A phenylalanine sits in a loop of the target, the bacterial flavin prenyltransferase UbiX, offering its aromatic ring to a binder. Prolines, a methionine and a cysteine add more nonpolar surface, and a helix contributes leucines alongside charged residues. The binder designed against this site was a helical protein of 94 residues. Every structure and every effect on binding described here came from computation, not experiment.

The target sequence was: MSTFVVGISGASGAIYGIRLVQALSFHGHRLHVVFSATARSIVHDETGIDLGPTPDSAHAALTAYLGAQGRAPGAGELTVHGERNLYSAIASGSVPTDGMVVAPASMKTVAAIAHGYADGLLTRAADVHIKEGRPLVLVPRECPLSPIHLENLLKLSRLNGVRIVPAMPAFYTAPRSVLELVDFVVARILDSIAPGIEWSPRWQGAGGTRPADR

The starting design was: GPEDLKEWLMGFFKAMAEFAKKSPKKLKKMFKEFEGSESLENLFKIAAKRYGTPEDIDEADDEDMYAVFEMFETMLKILEKGDVDDLIDFLKNN

Computed backbone of the complex, before any changes:
Amino acid sequence: MSTFVVGISGASGAIYGIRLVQALSFHGHRLHVVFSATARSIVHDETGIDLGPTPDSAHAALTAYLGAQGRAPGAGELTVHGERNLYSAIASGSVPTDGMVVAPASMKTVAAIAHGYADGLLTRAADVHIKEGRPLVLVPRECPLSPIHLENLLKLSRLNGVRIVPAMPAFYTAPRSVLELVDFVVARILDSIAPGIEWSPRWQGAGGTRPADR
Amino acid sequence: GPEDLKEWLMGFFKAMAEFAKKSPKKLKKMFKEFEGSESLENLFKIAAKRYGTPEDIDEADDEDMYAVFEMFETMLKILEKGDVDDLIDFLKNN
Repeated sequence: MSTFVVGISGASGAIYGIRLVQALSFHGHRLHVVFSATARSIVHDETGIDLGPTPDSAHAALTAYLGAQGRAPGAGELTVHGERNLYSAIASGSVPTDGMVVAPASMKTVAAIAHGYADGLLTRAADVHIKEGRPLVLVPRECPLSPIHLENLLKLSRLNGVRIVPAMPAFYTAPRSVLELVDFVVARILDSIAPGIEWSPRWQGAGGTRPADR
Repeated sequence: GPEDLKEWLMGFFKAMAEFAKKSPKKLKKMFKEFEGSESLENLFKIAAKRYGTPEDIDEADDEDMYAVFEMFETMLKILEKGDVDDLIDFLKNN
């Protein structure tokens, strides 16, 4: 059992973050989740999850969603933090974690992290992971990428412990559905942050009623 | 690592160039199914500014798709000979 932070920021691809939360929660890991202010509407549009206005409502909505997918988190396994709550446990380097993922990472969030502009909890927690030398995985979702976007991503990719896992499709794999592409990206995230987790469509308790044939 | 970012970008540019050249209708269909038309239209907007092609993917003809091919081939060649810094410099100057 490990402890991870999952940040979901305001870019297309909220499903990457939600699916990652499902994968980590399914394996019994402890999760701290934070949504940026703009992510809430994208989560609703892309997944149907209505997070509501508070961390408590978001926790209840996410718990219900995970239960409907096959496994509700146990007591203390899931905490949703308010984006403006800089007194949260994850704002402090003295509170241990095993890594953080930002999925999706908006270009605003990437820029903020690249320049140490930690004005909210999500970017503060990322800043803590960088300064403490803890794994940080960023999943940018933007096409096309401007030279400014690439500069920020390249800068971050050079930091020890920081990995960039782009959410853009790898067309050479010939995915057959959007969900297959999402799961491919989630698998790459898991390889970086929680090696040894096999993210398989065959997992029977996570809302998957039809196992993958392969 | 910056090598992972470079490898991912090269794979993406190669796939886009090959689809634009060999299977432009298939590329349009794939973007509607995987990325949504907005992402592909943004790529056409860049090509249109650089090569004078239509911004609407549904109106793109063979010449427009050749411009898309050339754009991705150029970026791929830059990464093959150099690194992500060289791509950044190219995009800033073009």

In the starting model, binder helix 1 ran from the target's leucines to that ring, Phe171. Helices 2 and 3 met the target's loops, and helix 5 lay against the target helix spanning Pro147 to Arg158. Each variant was made from the best design so far and compared with it.

Phenylalanine in place of the binder's Leu5, together with valine in place of Phe12, greatly weakened predicted binding. Both lay in helix 1, where Leu5 had touched the target's Leu153 and Leu154, and Phe12 its Cys143, Met168 and Phe171. The variant could not be placed reliably on the target. Crowding at position 5 or a cavity at 12 could have been responsible, and the starting design was kept.

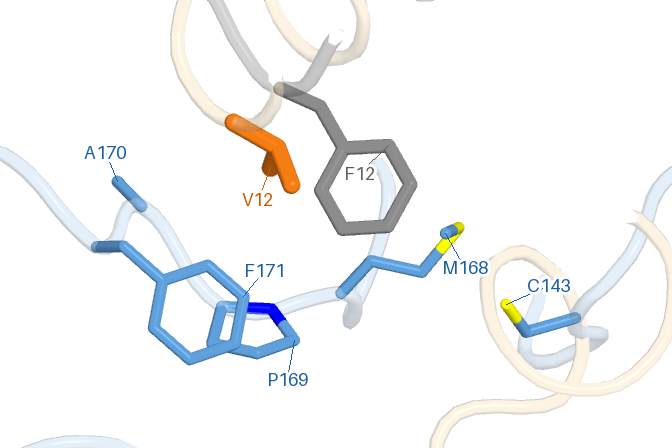
Valine in place of Phe12, overlaid on the earlier pose near target Cys143, Met168 and Phe171, with the old side chain gray, the new one orange and target residues blue. These views use one predicted model apiece and draw its polar contacts as dashes; a bond that most other predictions lack is treated as absent in the text.

Alanine in place of Phe31, in binder helix 2, produced much looser predicted binding. Phe31 had made no consistent contact with the target, yet the variant lacked a dependable bound structure. The contacts did not explain this; perhaps the ring supported the binder's own fold.

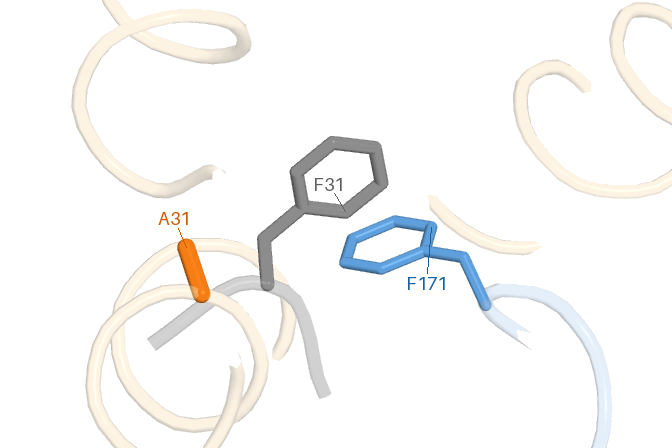
Alanine in place of Phe31, with target Phe171.

With phenylalanine in place of Leu87, in binder helix 5, modelled binding was far inferior. The leucine had rested against the target's Leu150, and the variant's position became uncertain. A rigid ring keeps the nonpolar character but may have been too bulky for the space.

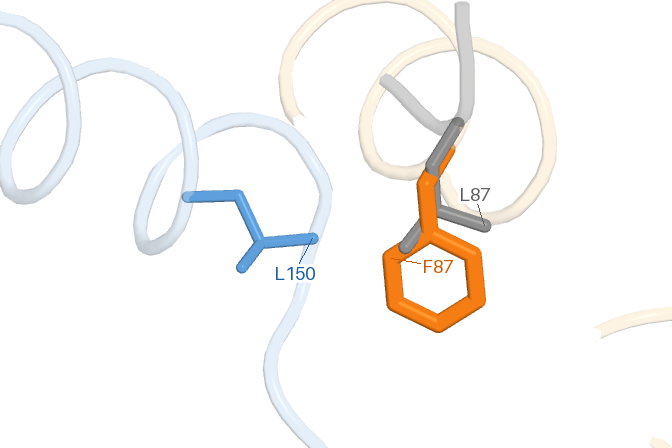
Phenylalanine in place of Leu87, overlaid on the earlier pose beside target Leu150.

Threonine in place of Asn42, in binder helix 3, with glutamate in place of Asp85, in helix 5, strengthened predicted binding. Thr42 kept the contact with the target's Pro144. Glu85, one methylene longer than aspartate, preserved the salt bridge to the target's Arg158 and also reached its Leu154. Elsewhere, the binder's Ser39 gained a hydrogen bond to the backbone of target Cys143, while Ile46 lost touch with Pro144. Neither mutation could be credited alone, and both were carried forward.

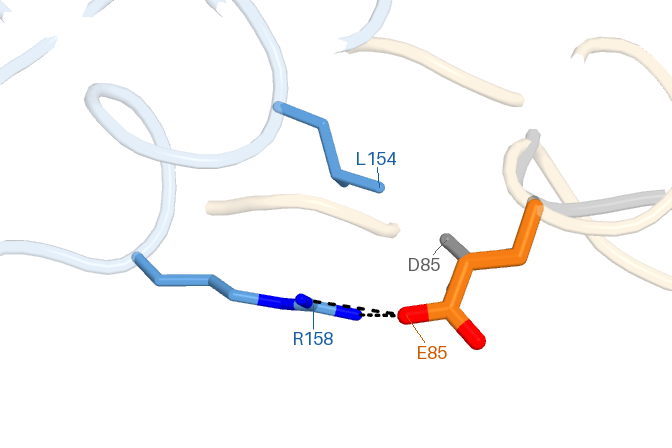
Glutamate in place of Asp85, with target Leu154 and Arg158.

Asparagine in place of Ile88, in binder helix 5, gave much looser computed binding. Isoleucine had lain against the target's Leu150 and Glu151, and no trustworthy arrangement emerged without it. An amide probably suited this spot poorly, since burying it costs hydrogen bonds to water that a leucine cannot replace.

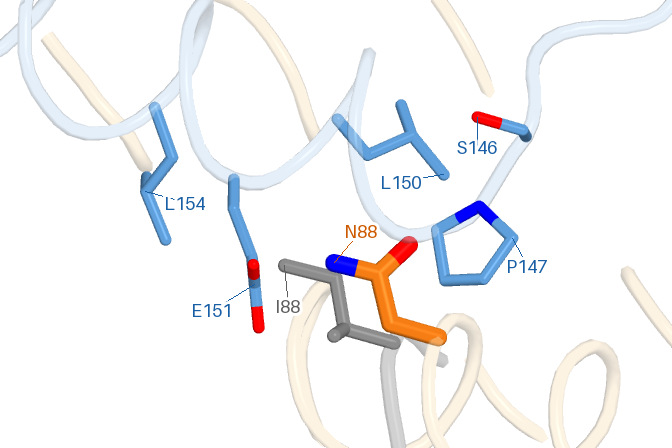
Asparagine in place of Ile88, overlaid on the earlier pose near target Leu150 and Glu151.

A variant with threonine in place of the binder's Leu43 and phenylalanine in place of Leu91 proved far inferior in predicted binding. These leucines, in helices 3 and 5, had covered the target's Pro144 and Pro147 respectively. The new complex was too uncertain to interpret. Either a smaller, more polar residue at 43 or a larger one at 91 might have spoiled the fit against a proline ring.

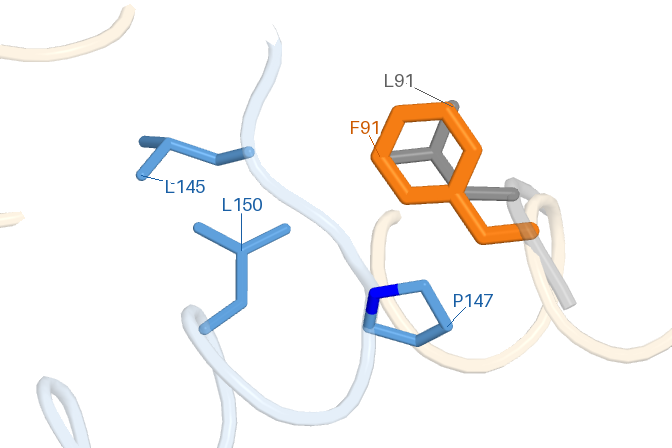
Phenylalanine in place of Leu91, with target Leu145, Pro147 and Leu150.

Leucine in place of Glu35, in binder helix 2, strengthened modelled binding. Glutamate had formed a salt bridge with the target's Arg141. Leu35 instead hydrogen-bonded to that arginine through its backbone and laid its side chain against the target's Cys143 and Met168. Covering these sulfur-containing, largely nonpolar residues was apparently worth more than the charge pair, and the mutation was kept.

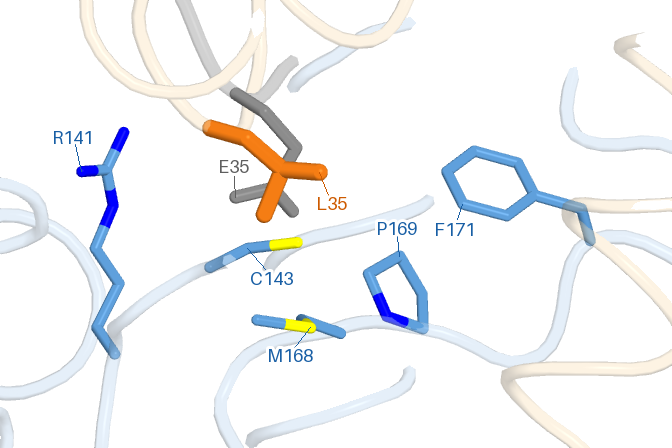
Leucine in place of Glu35, with target Arg141, Cys143 and Met168.

Tryptophan in place of Lys92, in binder helix 5, led to much looser predicted binding. Lysine had touched the target's Pro147 and formed a salt bridge with its Glu151. Tryptophan contacted both, added Ile148 and hydrogen-bonded to Glu151, while the binder's Leu5 lost contact with target Leu154. The wider contact seemingly did not make up for the missing positive charge.

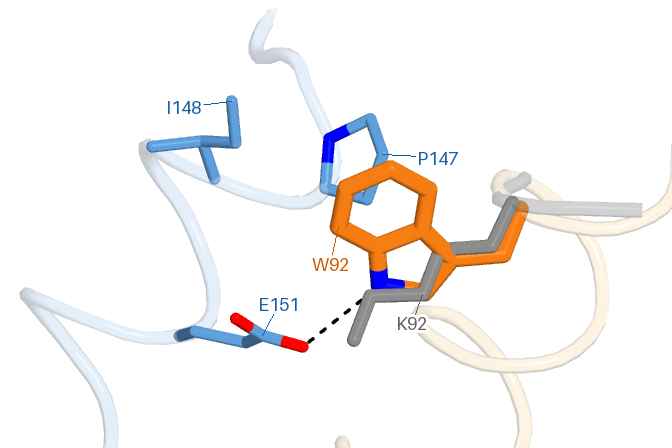
Tryptophan in place of Lys92, with target Pro147, Ile148 and Glu151.

With isoleucine in place of Leu43, in binder helix 3, computed binding was superior. Both isomers touched the target's Pro144, and the added contact lay elsewhere, between the binder's Leu35 and the target's Pro169. Branching closer to the backbone may have subtly reseated the helices. Threonine branches there too, but is smaller and polar, and had been tried only with another mutation. Ile43 joined the best design so far.

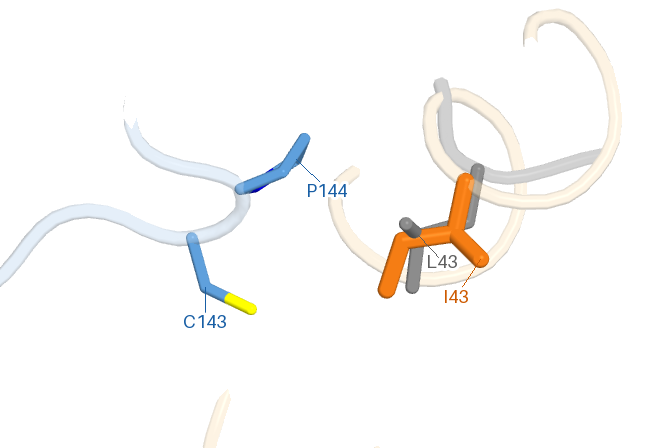
Isoleucine in place of Leu43, with target Cys143 and Pro144.

Glycine in place of Ala20, in binder helix 1, weakened predicted binding. Neither residue consistently touched the target, but the binder's Phe31 lost a contact it had by then made with target Cys143, and Leu35 lost Met168 and Pro169. Glycine tends to destabilize helices, so it may have loosened the support behind helix 2.

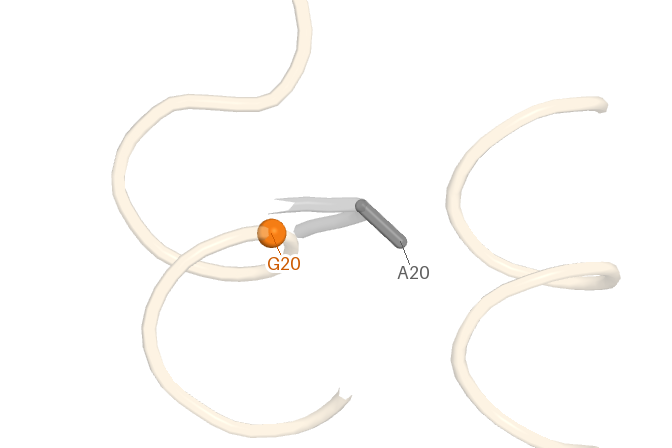
Glycine in place of Ala20, with the old binder overlaid on the new pose and no target residue close enough to draw.

Methionine in place of Phe44, in binder helix 3, with lysine in place of Phe69, in helix 4, produced much looser modelled binding. Neither ring had been a steady part of the interface, yet the variant had no reliable placement. Damage to the binder's core was a plausible cause, though it could not be assigned to either mutation.

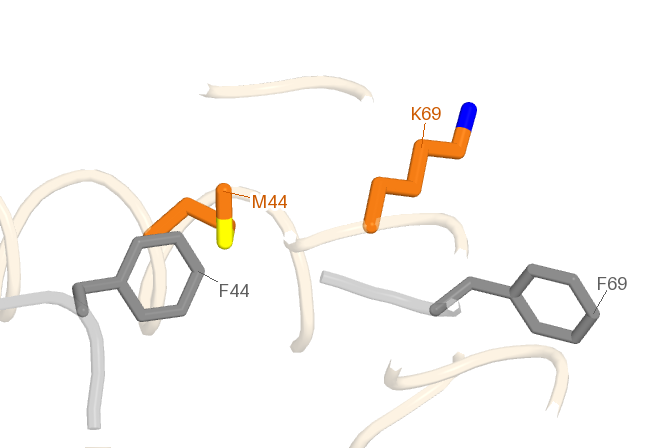
Methionine in place of Phe44 and lysine in place of Phe69, overlaid on the earlier pose, with no target residue close enough to draw.

With tryptophan in place of Gly1, at the binder's N-terminus, predicted binding was far inferior. Glycine had only grazed the target's Ser157, Val162 and Arg163, and the variant's binding mode was unresolved. There may have been no room for a side chain there.

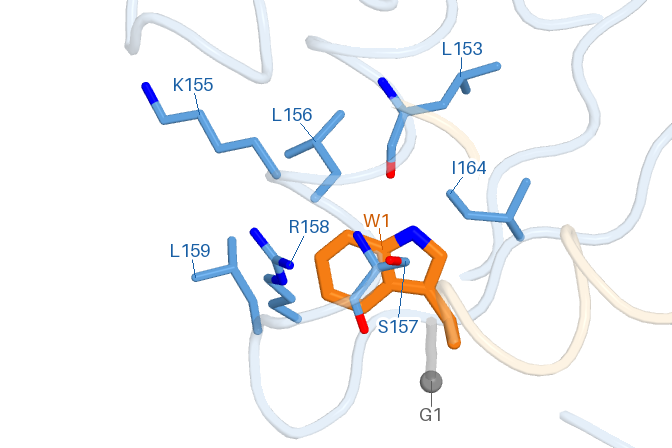
Tryptophan in place of Gly1, overlaid on the earlier pose near target Leu153, Ser157 and Ile164.

Aspartate in place of Leu9, in binder helix 1, sharply weakened computed binding. Leu9 had met the target's Leu150, and the variant yielded no credible complex. A carboxylate there would probably have given up its water without finding a partner.

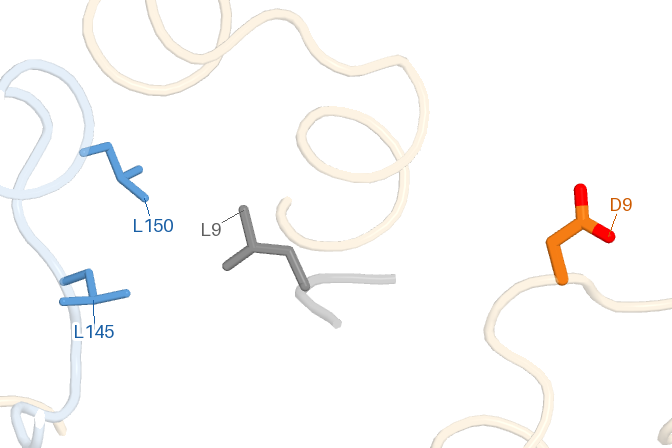
Aspartate in place of Leu9, overlaid on the earlier pose near target Leu145 and Leu150.

Lysine in place of Leu5, in binder helix 1, gave much looser predicted binding. The leucine had nestled against the target's Leu153 and Leu154, whereas the variant could not be positioned with any certainty. Lysine has a hydrocarbon stem, but its charged tip likely suited this greasy patch poorly.

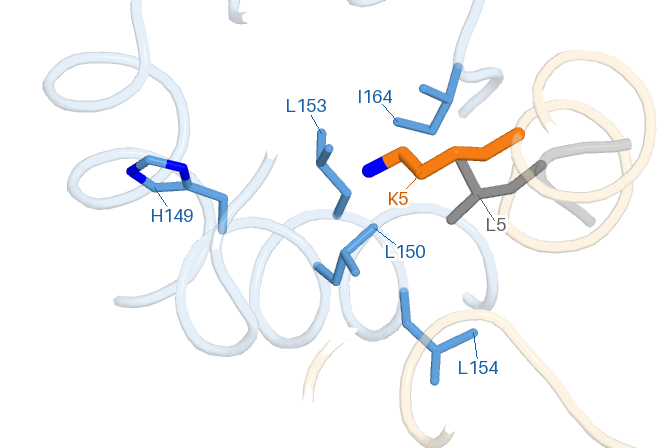
Lysine in place of Leu5, overlaid on the earlier pose near target Leu150, Leu153 and Leu154.

A variant with valine in place of the binder's Lys92 was far inferior in modelled binding. Valine still touched the target's Pro147, but the salt bridge to Glu151 was gone. The binder's Pro2 gained contact with target Leu154, while Phe34 and Leu35 lost Pro169. Small and large uncharged replacements had now fared alike, suggesting that the charge mattered.

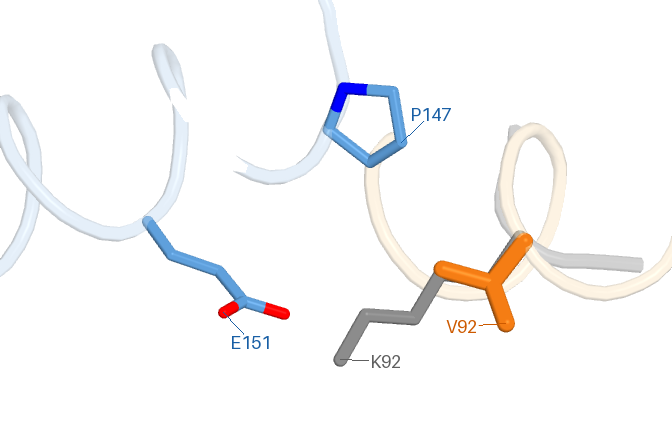
Valine in place of Lys92, with target Pro147 and Glu151.

Leucine in place of the binder's Gly1 greatly weakened predicted binding. Glycine's light touch on the target's Ser157, Val162 and Arg163 gave way to an uncertain complex. As with tryptophan, crowding or the loss of glycine's backbone freedom could have been the cause.

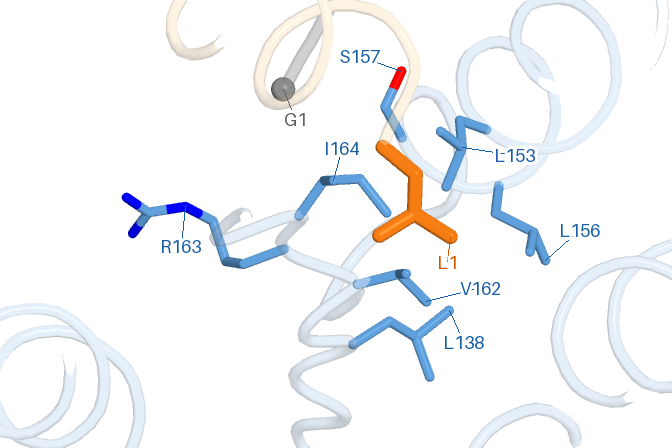
Leucine in place of Gly1, overlaid on the earlier pose near target Ser157, Val162 and Arg163.

Glutamate in place of Met30, in binder helix 2, with tyrosine in place of Leu87, in helix 5, produced much looser computed binding. Met30 had touched the target's Phe171 and Leu87 its Leu150, and the variant found no dependable fit. A charge beside the aromatic ring may have hurt, but a ring at 87 had already been costly on its own.

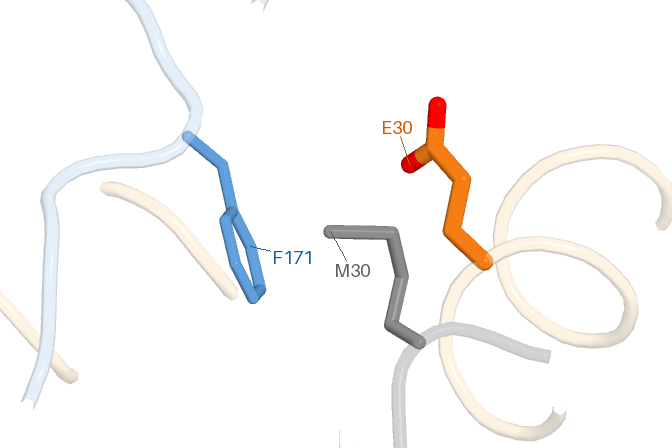
Glutamate in place of Met30, with target Phe171.

The best design overall carried Leu35, Thr42, Ile43 and Glu85. It was predicted to bind far better than the starting design, through a confidently modelled interface.

Its sequence was: GPEDLKEWLMGFFKAMAEFAKKSPKKLKKMFKEFLGSESLETIFKIAAKRYGTPEDIDEADDEDMYAVFEMFETMLKILEKGDVEDLIDFLKNN

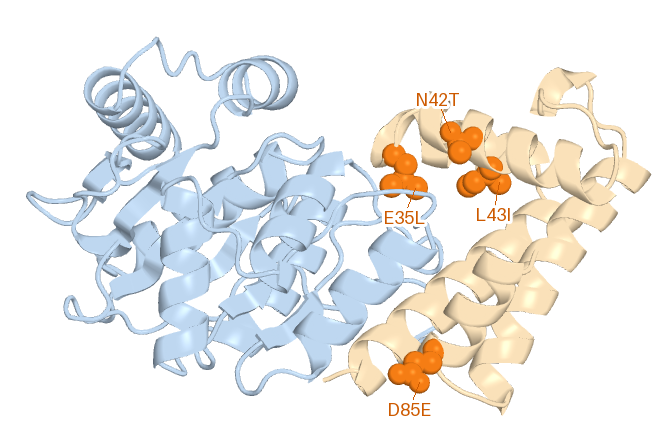
The final complex, with the target pale blue, the binder pale orange and side chains that differ from the start as orange spheres.

The predictions favored nonpolar side chains of well-matched size across this site. Binder leucines 5, 9 and 87 and Ile88 covered the target's Leu150, Leu153 and Leu154, while Ile43 and Leu91 met Pro144 and Pro147. Leucine was preferred to glutamate at binder position 35, against the target's Cys143, Met168 and Pro169. The binder's Phe12, Met16, Phe19 and Met30 gathered around target Phe171, although none was tested alone. Charges were favored where they had partners: binder Lys92 with target Glu151 and, less certainly, binder Glu85 with target Arg158.

The predictions argued against polar or charged residues facing the target's leucines, an aromatic ring at binder position 87, a bulky residue at position 1 and an uncharged one at 92. They also favored keeping the binder's Ala20, its Phe31 and the pair Phe44 and Phe69, which probably held the binding surface in shape.